# Side-chain changes in a minibinder against a pyridoxamine 5'-phosphate oxidase domain protein

The target is a pyridoxamine 5'-phosphate oxidase putative domain-containing protein from a Gammaproteobacteria bacterium.

Target sequence: MDNLSKKSAWNRQQLKKFLDSSKIPIRVSVLDGEYPLICSVWFEYLDGKLIIVSHQESKLAKTLVRQKKCGFEIASNDPPYRGVRGKADVVSELGTSEEILRRVIQRYLGETNQRLTSWLLSRVKHEMKFTLHPKWVTSWDYGERMEEAQS

Starting binder: MTLDEFFDYMDENKVNSSAAGAALAEALIEKGITNDGNVDIEALLKEMGFADPQDFVDQYSIDQ

Computed backbone of the complex, before any changes:
Amino acid sequence: MDNLSKKSAWNRQQLKKFLDSSKIPIRVSVLDGEYPLICSVWFEYLDGKLIIVSHQESKLAKTLVRQKKCGFEIASNDPPYRGVRGKADVVSELGTSEEILRRVIQRYLGETNQRLTSWLLSRVKHEMKFTLHPKWVTSWDYGERMEEAQS
Amino acid sequence: MTLDEFFDYMDENKVNSSAAGAALAEALIEKGITNDGNVDIEALLKEMGFADPQDFVDQYSIDQ
């Protein structure tokens, strides 16, 4: 991932391992008028970029198309607390979402719950692809600190 | 109502399908359900905190 902070707990390889294995949704922040809005969506990490899908008529999608910028966070909900956060430029694409939708479904559902999978795929024509290009990113890993304190 | 009827209901009510689908998937995964063929969708929605299917589609409306 380009633009990784020198203060990041993880190097690029460690960060990739976390993002590749994570089943945690990405939290994406945008400006909804004067106030920030945070939406949780599924993601894929590929070639230094974060890729998401959202319904093209959703507030998130419309805002990303207009503003072309977002903040983001992927972080554990439970101890040990660890995660990735940053800000990104956003490129939107219509009509190219099927491949990413299939990959995020496989990532989060695997081969389980096939009826839900089929329904999500039946809606693919409504999904828009967004590619997040990190402008700045950092990570934290309190697992190492907690292990040192307990050992 | 059947799961297929619920999917039709969501389609009729203009839900944000990716958000609604992610919420349903997370609920299924949390409960350890791997085969949704026999899911009691009304029971699942109540466990998620929704009073009924209308409550769910209102929460995941495309306008939210």
């Amino acid at each position: 991932m380009d633009n990784l902070s020198k203060k990041s707990a993880w190097n690029r390889q460690q960060l990739k391992k976390f993002l590749d294995s994570s089943k945690i949704p990405i939290r994406v922040s945008v400006l909804d008028g004067e106030y920030p809005l945070i939406c949780s969506v599924w993601f894929e990490y590929l070639d230094g970029k974060l890729i998401i899908v959202s319904h093209q008529e959703s507030k998130l999608a419309k805002t990303l198309v207009r503003q072309k910028k977002c903040g983001f966070e992927i972080a554990s909900n439970d101890p040990p607390y660890r995660g990735v956060r940053g800000k990104a430029d956003v490129v939107s694409e219509l009509g190219t979402s099927e491949e990413i939708l299939r990959r995020v479904i496989q990532r989060y559902l695997g081969e389980t719950n096939q009826r839900l999978t089929s329904w999500l795929l039946s809606r693919v024509k409504h999904e828009m692809k967004f590619t997040l290009h990190p402008k700045w990113v950092t990570s934290w890993d309190y697992g190492e600190r907690m292990e040192e304190a307990q050992s | 109502m059947t799961l297929d009827e619920f999917f039709d209901y969501m389609d009729e009510n203009k839900v944000n399908s990716s958000a609604a689908g992610a919420a349903l998937a997370e609920a299924l995964i949390e409960k350890g359900i791997t085969n949704d063929g026999n899911v009691d969708i009304e029971a699942l929605l109540k466990e998620m905190g929704f009073a009924d299917p209308q409550d769910f589609v209102d929460q995941y409306s495309i306008d939210q």

All structures and binding effects described here are computed, not measured.

## The binder's central loop

The starting binder is the first baseline. Trial 1 puts lysine in place of its Thr34, a loop residue that rests against target Thr112 and shares a backbone hydrogen bond with target Asn113. Predicted binding is preserved. Lysine keeps both contacts, as befits a bond that needs no side chain. The baseline stays in place unless a variant improves on it.

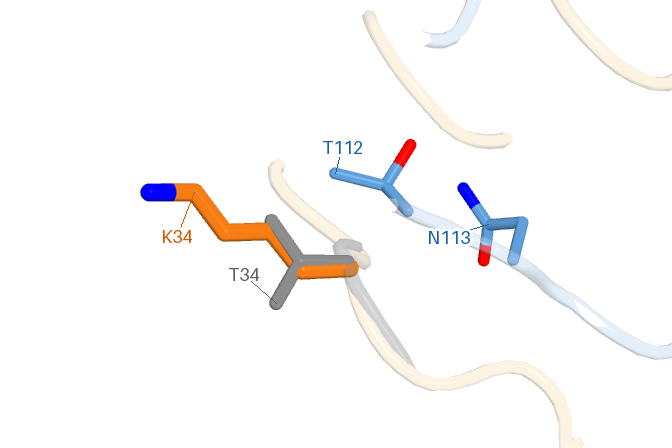
Lysine in place of Thr34 near target Thr112 and Asn113, with the old side chain gray, the new one orange and target residues blue. Dashes in these pictures mark polar contacts in a single prediction; the discussion ignores those that don't recur across predictions.

Trial 2 puts alanine in place of the same Thr34, and tyrosine in place of Leu3, which lies against target Arg115 from the binder's first helix. This binder is predicted to bind about as strongly as the baseline. Both positions keep their contacts, and binder Asp36 adds a hydrogen bond to the backbone of target Gln114. Side-chain size seems to matter little at position 34.

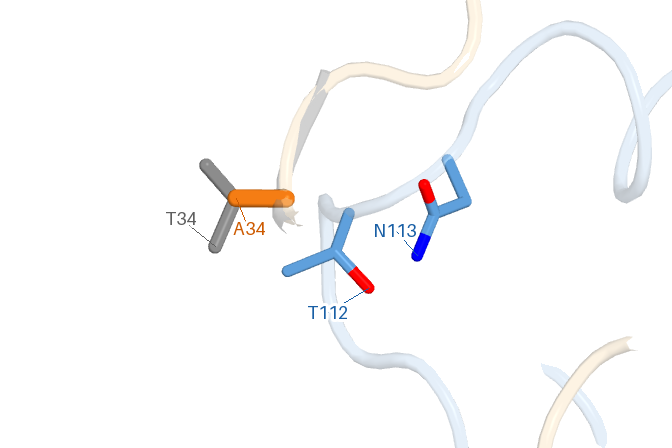
Alanine in place of Thr34, with target Thr112 and Asn113.

Trial 3 puts leucine in place of Met10, which touches target Trp119, and tyrosine in place of Asp36. That aspartate touches target Asn113 and Arg115, hydrogen bonds to Asn113 through its own backbone, and bonds to the backbone of Arg115 and Leu116. The swaps are expected to leave a far weaker binder. Leucine still meets Trp119, but tyrosine only leans on Asn113. The lost hydrogen bonds are a plausible cause, although the two changes cannot be separated.

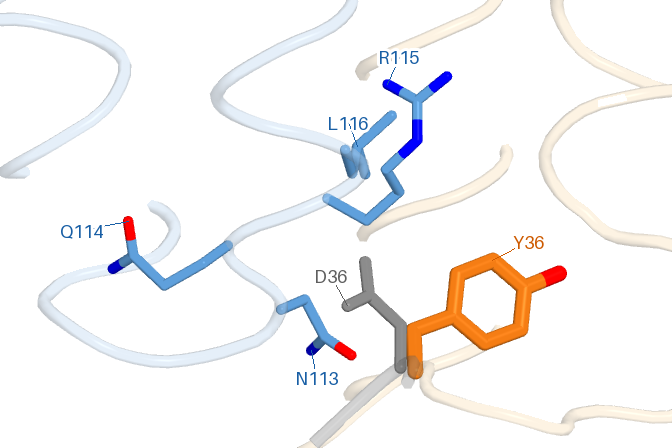
Tyrosine in place of Asp36, with target Asn113, Gln114, Arg115 and Leu116.

Trial 4 revisits both sites, with glutamine in place of Met10 and serine in place of Asp36. Computed binding strength shrinks sharply. Glutamine retains the Trp119 contact, while serine bonds only to Asn113, and binder Leu24 loses target Leu116. Aspartate probably suits this spot because a carboxylate can accept bonds from backbone NH groups at the start of a target helix, though Met10 may share the blame.

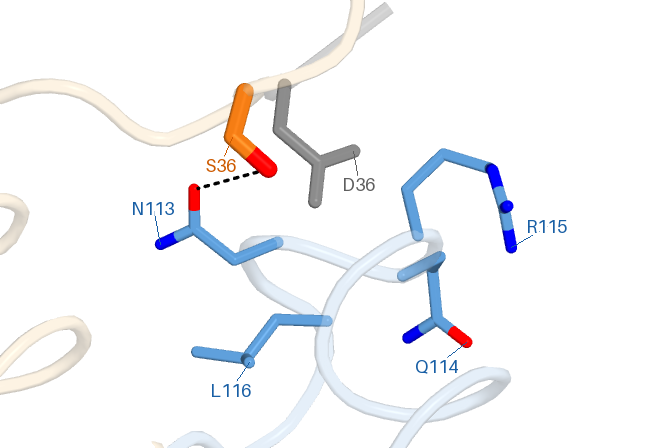
Serine in place of Asp36, with target Asn113, Gln114, Arg115 and Leu116.

## The binder's first helix

Trial 5 puts glycine in place of Asp11, which hydrogen bonds to target Trp119 and forms a salt bridge with target Arg123. Modelled binding is preserved. Glycine merely grazes Arg123, so these polar contacts appear dispensable, perhaps because water competes well for them.

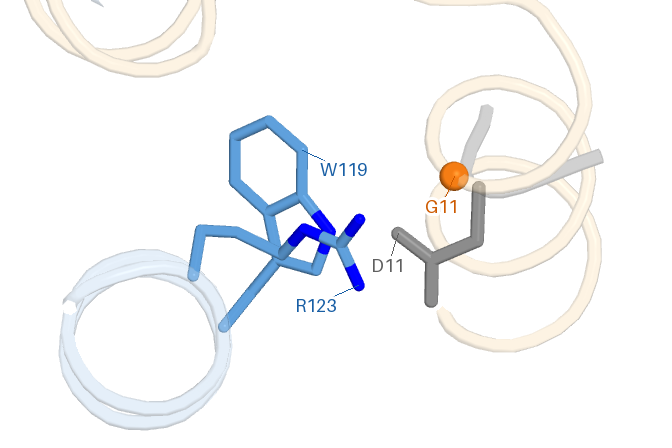
Glycine in place of Asp11, with target Trp119 and Arg123.

Trial 6 puts valine in place of Phe7, which covers target Arg115, Leu116 and Trp119, and isoleucine in place of Met10, beside Trp119. This binder is predicted to bind much more weakly than the baseline. Both new residues touch Trp119 and valine keeps Arg115, but Leu116 is out of its reach. Neighbouring contacts shift: binder Asp8 gains a salt bridge with Arg115, while Asp36 loses its bond to target Asn113. Poorer hydrophobic coverage may be responsible, with either change contributing.

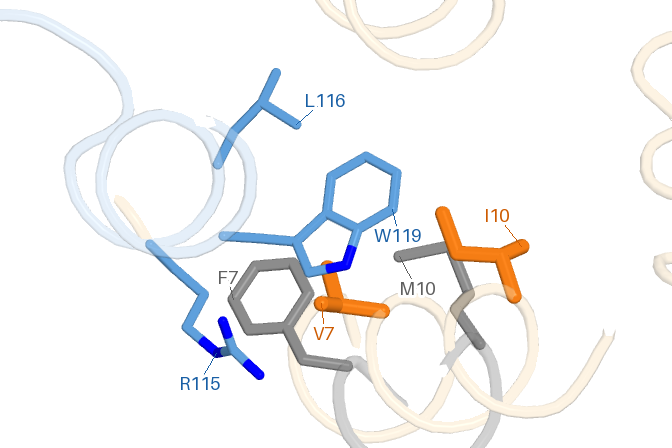
Valine in place of Phe7 and isoleucine in place of Met10, with target Arg115, Leu116 and Trp119.

## The binder's second helix and tail

Trial 7 puts aspartate in place of Glu26, a second-helix residue with no lasting target contact. The swap is expected to leave an equally good binder. Aspartate keeps the charge and only brushes target Pro25 and Trp42, consistent with a peripheral position.

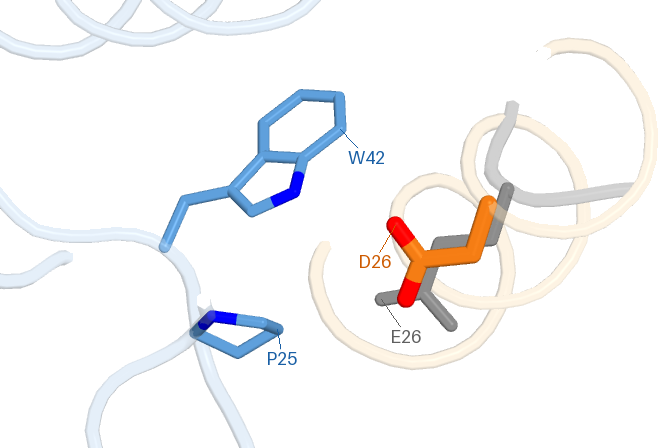
Aspartate in place of Glu26, with target Pro25 and Trp42.

Trial 8 puts serine in place of Ala22, which touches target Trp42, and methionine in place of Ile29, which touches target Leu109. Predicted binding strength persists. Serine, still small, stays against Trp42. Methionine gives up Leu109 for a faint contact with target Tyr108, suggesting that Ile29 contributes little.

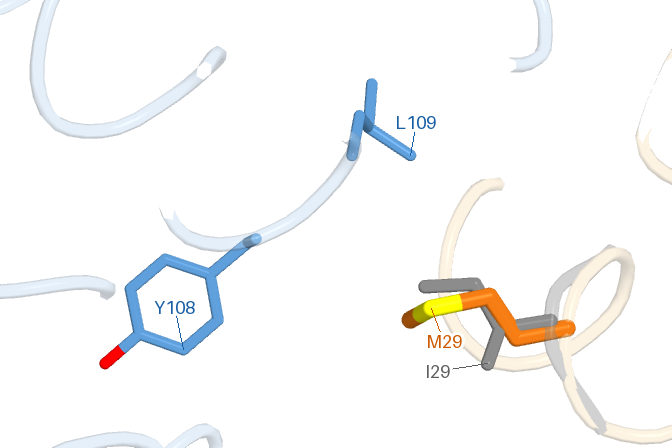
Methionine in place of Ile29, with target Tyr108 and Leu109.

Trial 9 puts lysine in place of Ile62, which sits in the binder's tail against target His55, Glu57 and Ser58. Predicted binding is impaired. Lysine makes no persistent contact, even with Glu57 available as a charge partner. The site probably favors a compact nonpolar group over a flexible, charged one.

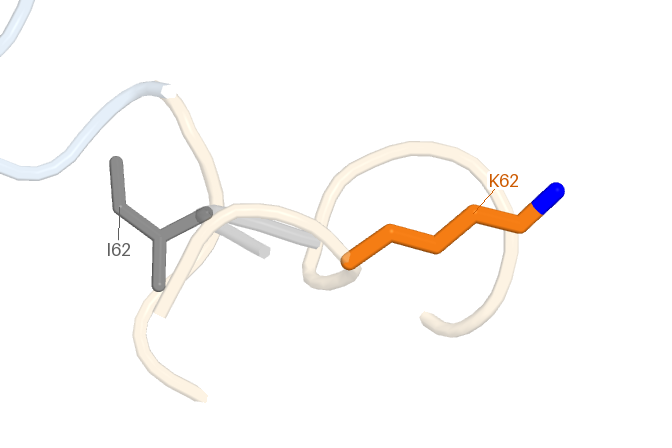
Lysine in place of Ile62, with the old binder overlaid on the new pose and no target residue near enough to draw.

Trial 10 puts arginine in place of Ser17 and aspartate in place of Ser18. Both serines hydrogen bond to target Glu127, and Ser17 also touches target Trp119 and Arg123. This binder is modelled as binding about as strongly as the baseline. Arginine keeps Trp119 and Arg123, reaches target His55, and bonds to target Ser122 and the Trp119 backbone. Aspartate touches target Ser54 and bonds to the His55 backbone. However, the Glu127 bonds disappear and each new residue sits near a like charge, Arg123 and Glu127 respectively, so gains and penalties may cancel.

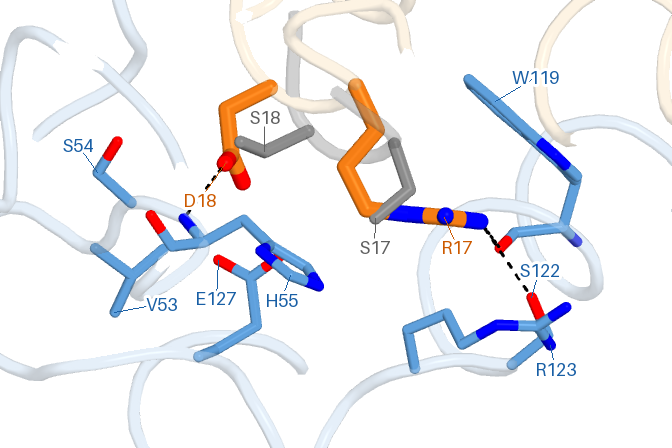
Arginine in place of Ser17 and aspartate in place of Ser18, with target Val53, Ser54, His55, Trp119, Ser122, Arg123 and Glu127.

## The target's Trp119 face and neighbouring strands

Trial 11 puts asparagine in place of Phe7, the ring lying across target Arg115, Leu116 and Trp119. The swap is expected to leave a weaker binder. Asparagine touches only Trp119, and new contacts from binder Leu3 to Leu116 and binder Asp4 to Arg115 do not compensate. This lone change points to a need for nonpolar bulk at position 7.

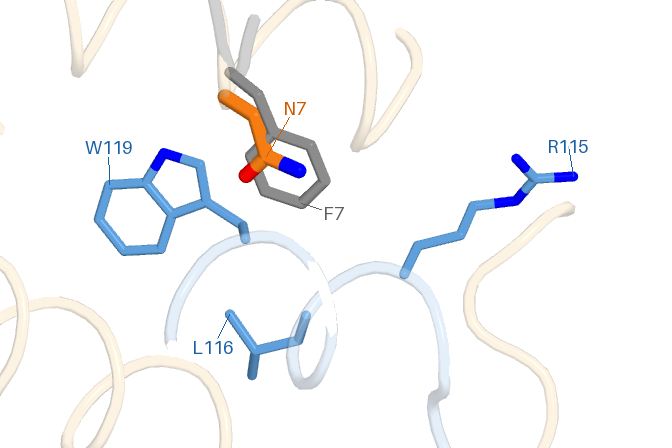
Asparagine in place of Phe7, with target Arg115, Leu116 and Trp119.

Trial 12 puts glutamine in place of Glu26, which has no regular partner, and proline in place of Ile62, beside target His55, Glu57 and Ser58. Computed binding strength shrinks. Neither new residue holds a contact. The tail is the likelier cause, since losing Ile62 alone is also unfavorable, and proline may lack the shape or flexibility to fit.

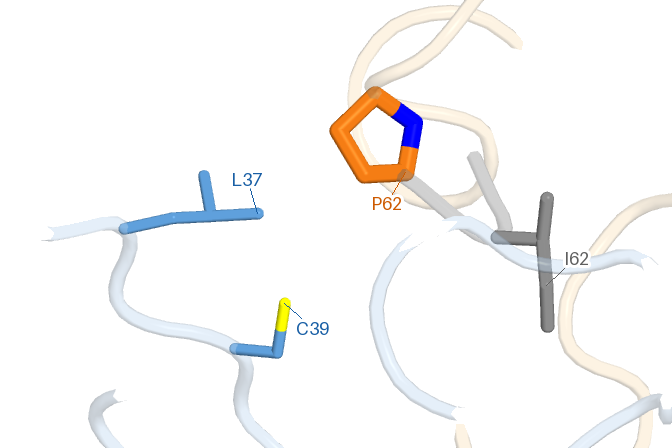
Proline in place of Ile62, with the old binder overlaid on the new pose and target Leu37 and Cys39 drawn.

Trial 13 puts tryptophan in place of Asp11, the partner of target Trp119 and Arg123, and lysine in place of Val15, a loop residue touching Trp119. Predicted binding is severely impaired. The binder cannot be placed reliably, so no contacts explain the result. Because glycine is tolerated at position 11, added bulk or charge is a more plausible cause than the missing aspartate.

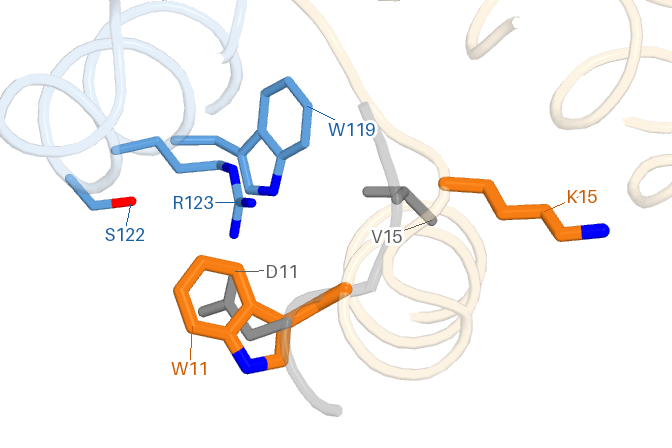
Tryptophan in place of Asp11 and lysine in place of Val15, with target Trp119, Ser122 and Arg123.

Trial 14 puts glutamate in place of Ala19, a second-helix residue without a consistent target contact. This binder is predicted to bind more strongly and becomes the baseline. Glutamate reaches Cys39 on a target strand. Binder Asn16 and Ser18 gain hydrogen bonds to the backbone of target His55 and Val53, respectively, and binder Glu26 bonds to target Asn77, while binder Ala25 loses target Leu109. No salt bridge appears for Glu19, so the benefit may come from its reach and a better seating of the helix.

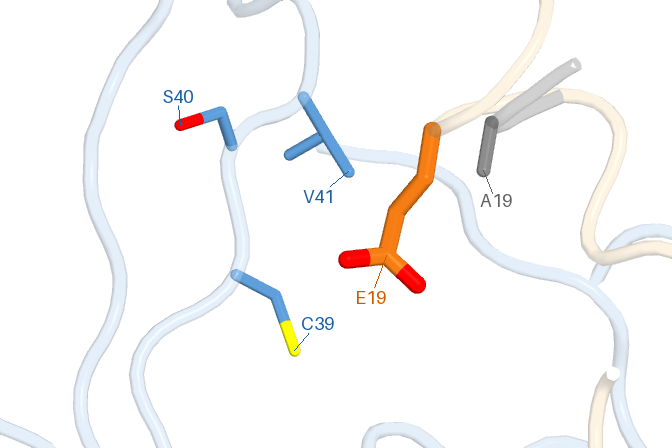
Glutamate in place of Ala19, with target Cys39, Ser40 and Val41.

Trial 15, with Glu19 carried forward, puts glutamine in place of Phe7, which still spans target Arg115, Leu116 and Trp119. The swap is expected to leave a weaker binder. Glutamine touches Trp119 and bonds to the Arg115 backbone, and farther away binder Glu26 and Ile62 lose hydrogen bonds to target Asn77 and Lys59. Like valine and asparagine, glutamine misses Leu116, and a polar bond apparently cannot replace the ring's coverage.

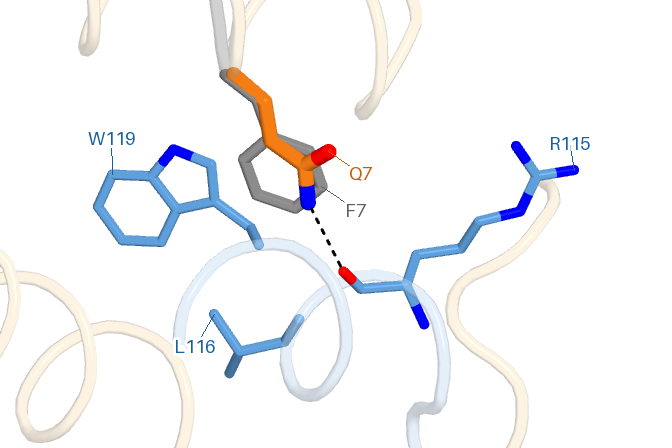
Glutamine in place of Phe7, with target Arg115, Leu116 and Trp119.

## Around the target's Asn113 loop

Trial 16 puts leucine in place of Ile33, whose backbone hydrogen bonds to target Asn113. Predicted binding strength persists. Leucine keeps that bond, as expected of a main-chain contact. The bond from binder Glu26 to target Asn77 disappears without evident cost.

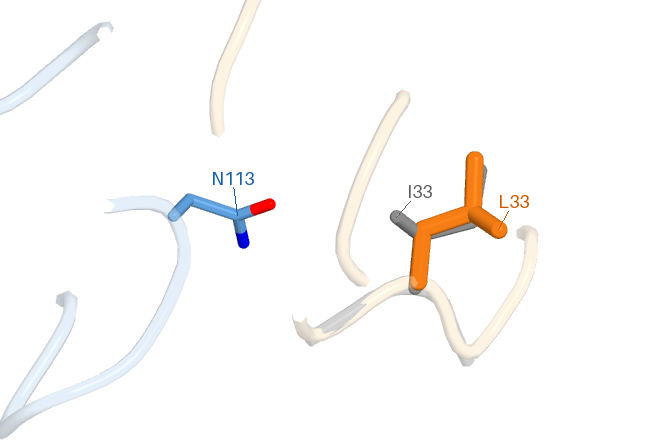
Leucine in place of Ile33, with target Asn113.

Trial 17 puts arginine in place of Ala25, which touches target Trp42, and lysine in place of Thr34, beside target Thr112 and Asn113. Modelled binding is improved, and both changes join the baseline. Arginine lies along target Trp42, Tyr108 and Leu109 and bonds to the backbone of target Lys23 and Tyr108, while binder Val15 leaves target Trp119. Lysine repeats threonine's contacts and is neutral alone in trial 1, so arginine probably supplies the gain. Its long stem suits nonpolar surfaces, and its tip can donate hydrogen bonds to backbone carbonyls.

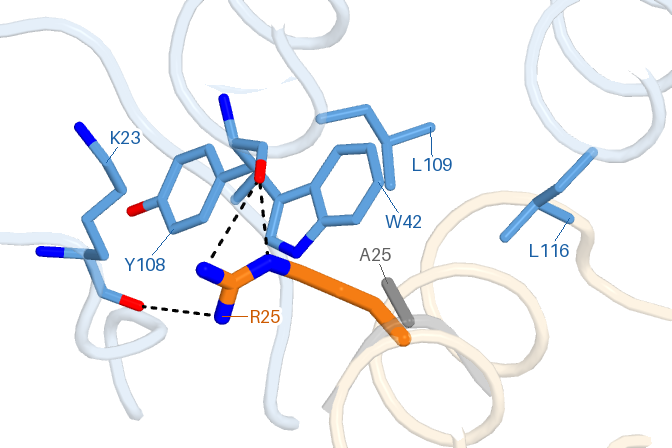
Arginine in place of Ala25, with target Lys23, Trp42, Tyr108, Leu109 and Leu116.

Trial 18 puts threonine in place of Ser17, which touches target Trp119 and Arg123 and bonds to Glu127, and glutamine in place of Asp36, which bonds to target Asn113, Arg115 and Leu116. This binder is predicted to bind far more weakly than the baseline. Threonine adds target Leu120 but loses Glu127. Glutamine makes no stable contact, binder Ile33 and Lys34 lose their bonds to Asn113, and binder Asn16 leaves target His55. Another large drop without Asp36, now with Met10 intact, suggests that aspartate anchors the loop, although it is never changed alone.

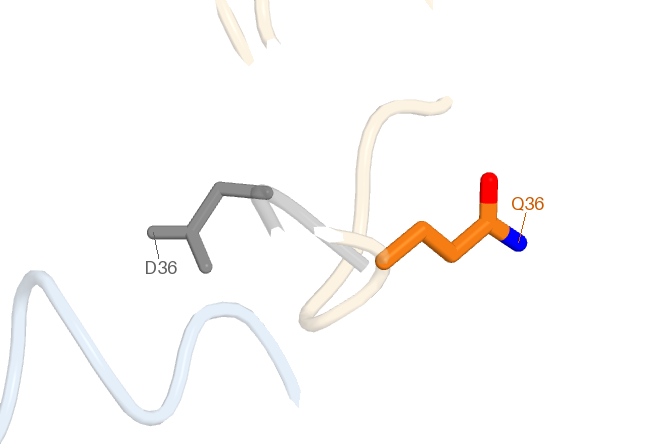
Glutamine in place of Asp36, with the old binder overlaid on the new pose and no target residue near enough to draw.

Trial 19 puts threonine in place of Lys34, beside target Thr112 and Asn113, and serine in place of Gly37, which skims target Arg115. The swaps are expected to leave an equally good binder, so neither is kept. Both positions retain their contacts, which supports crediting binder Arg25 for the earlier gain.

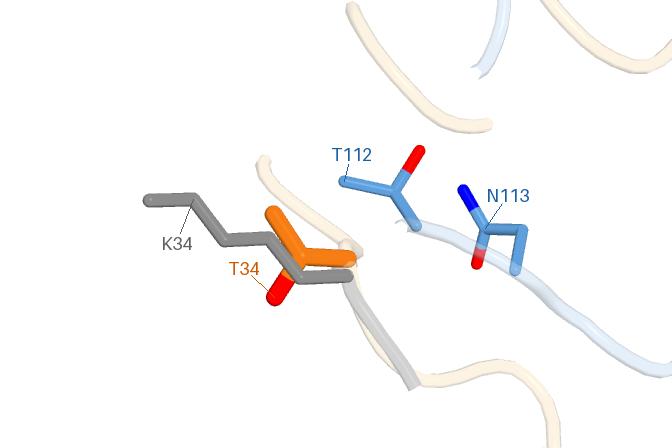
Threonine in place of Lys34, with target Thr112 and Asn113.

## What the target wants from a binder

The best design comes from trial 17 and carries Glu19, Arg25 and Lys34. It is predicted to bind more strongly than the starting binder, with a confidently modelled interface.

Final binder: MTLDEFFDYMDENKVNSSEAGAALREALIEKGIKNDGNVDIEALLKEMGFADPQDFVDQYSIDQ

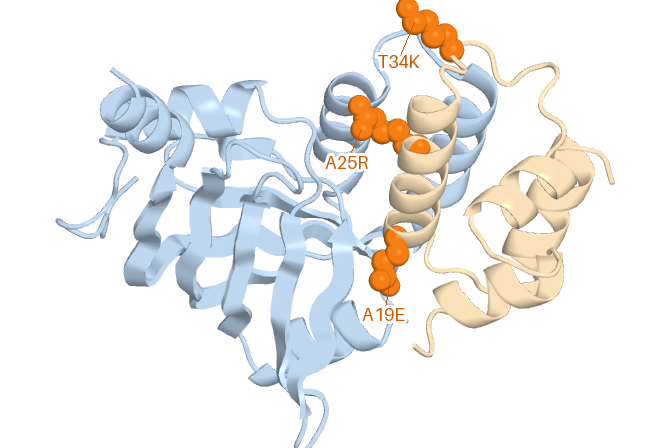
The whole final complex, with the target pale blue, the binder pale orange and side chains that differ from the start as orange spheres.

The predictions favor a large hydrophobic ring at binder position 7, covering target Arg115, Leu116 and Trp119, and aspartate at 36, bonding to the backbone of that same helix. They favor isoleucine at 62, against target His55, Glu57 and Ser58. On the binder's second helix, longer side chains are preferred to alanine: glutamate at 19 to reach target Cys39, and arginine at 25 to span target Trp42, Tyr108 and Leu109 while bonding to backbone. Met10 is prudent to keep, although its replacements always accompany another suspect change.

Binder positions 33 and 34 bond to target Asn113 through their backbones and tolerate the side chains tried. The predictions argue against small or polar residues at 7, tyrosine, serine or glutamine at 36, lysine or proline at 62, and tryptophan at 11 combined with lysine at 15.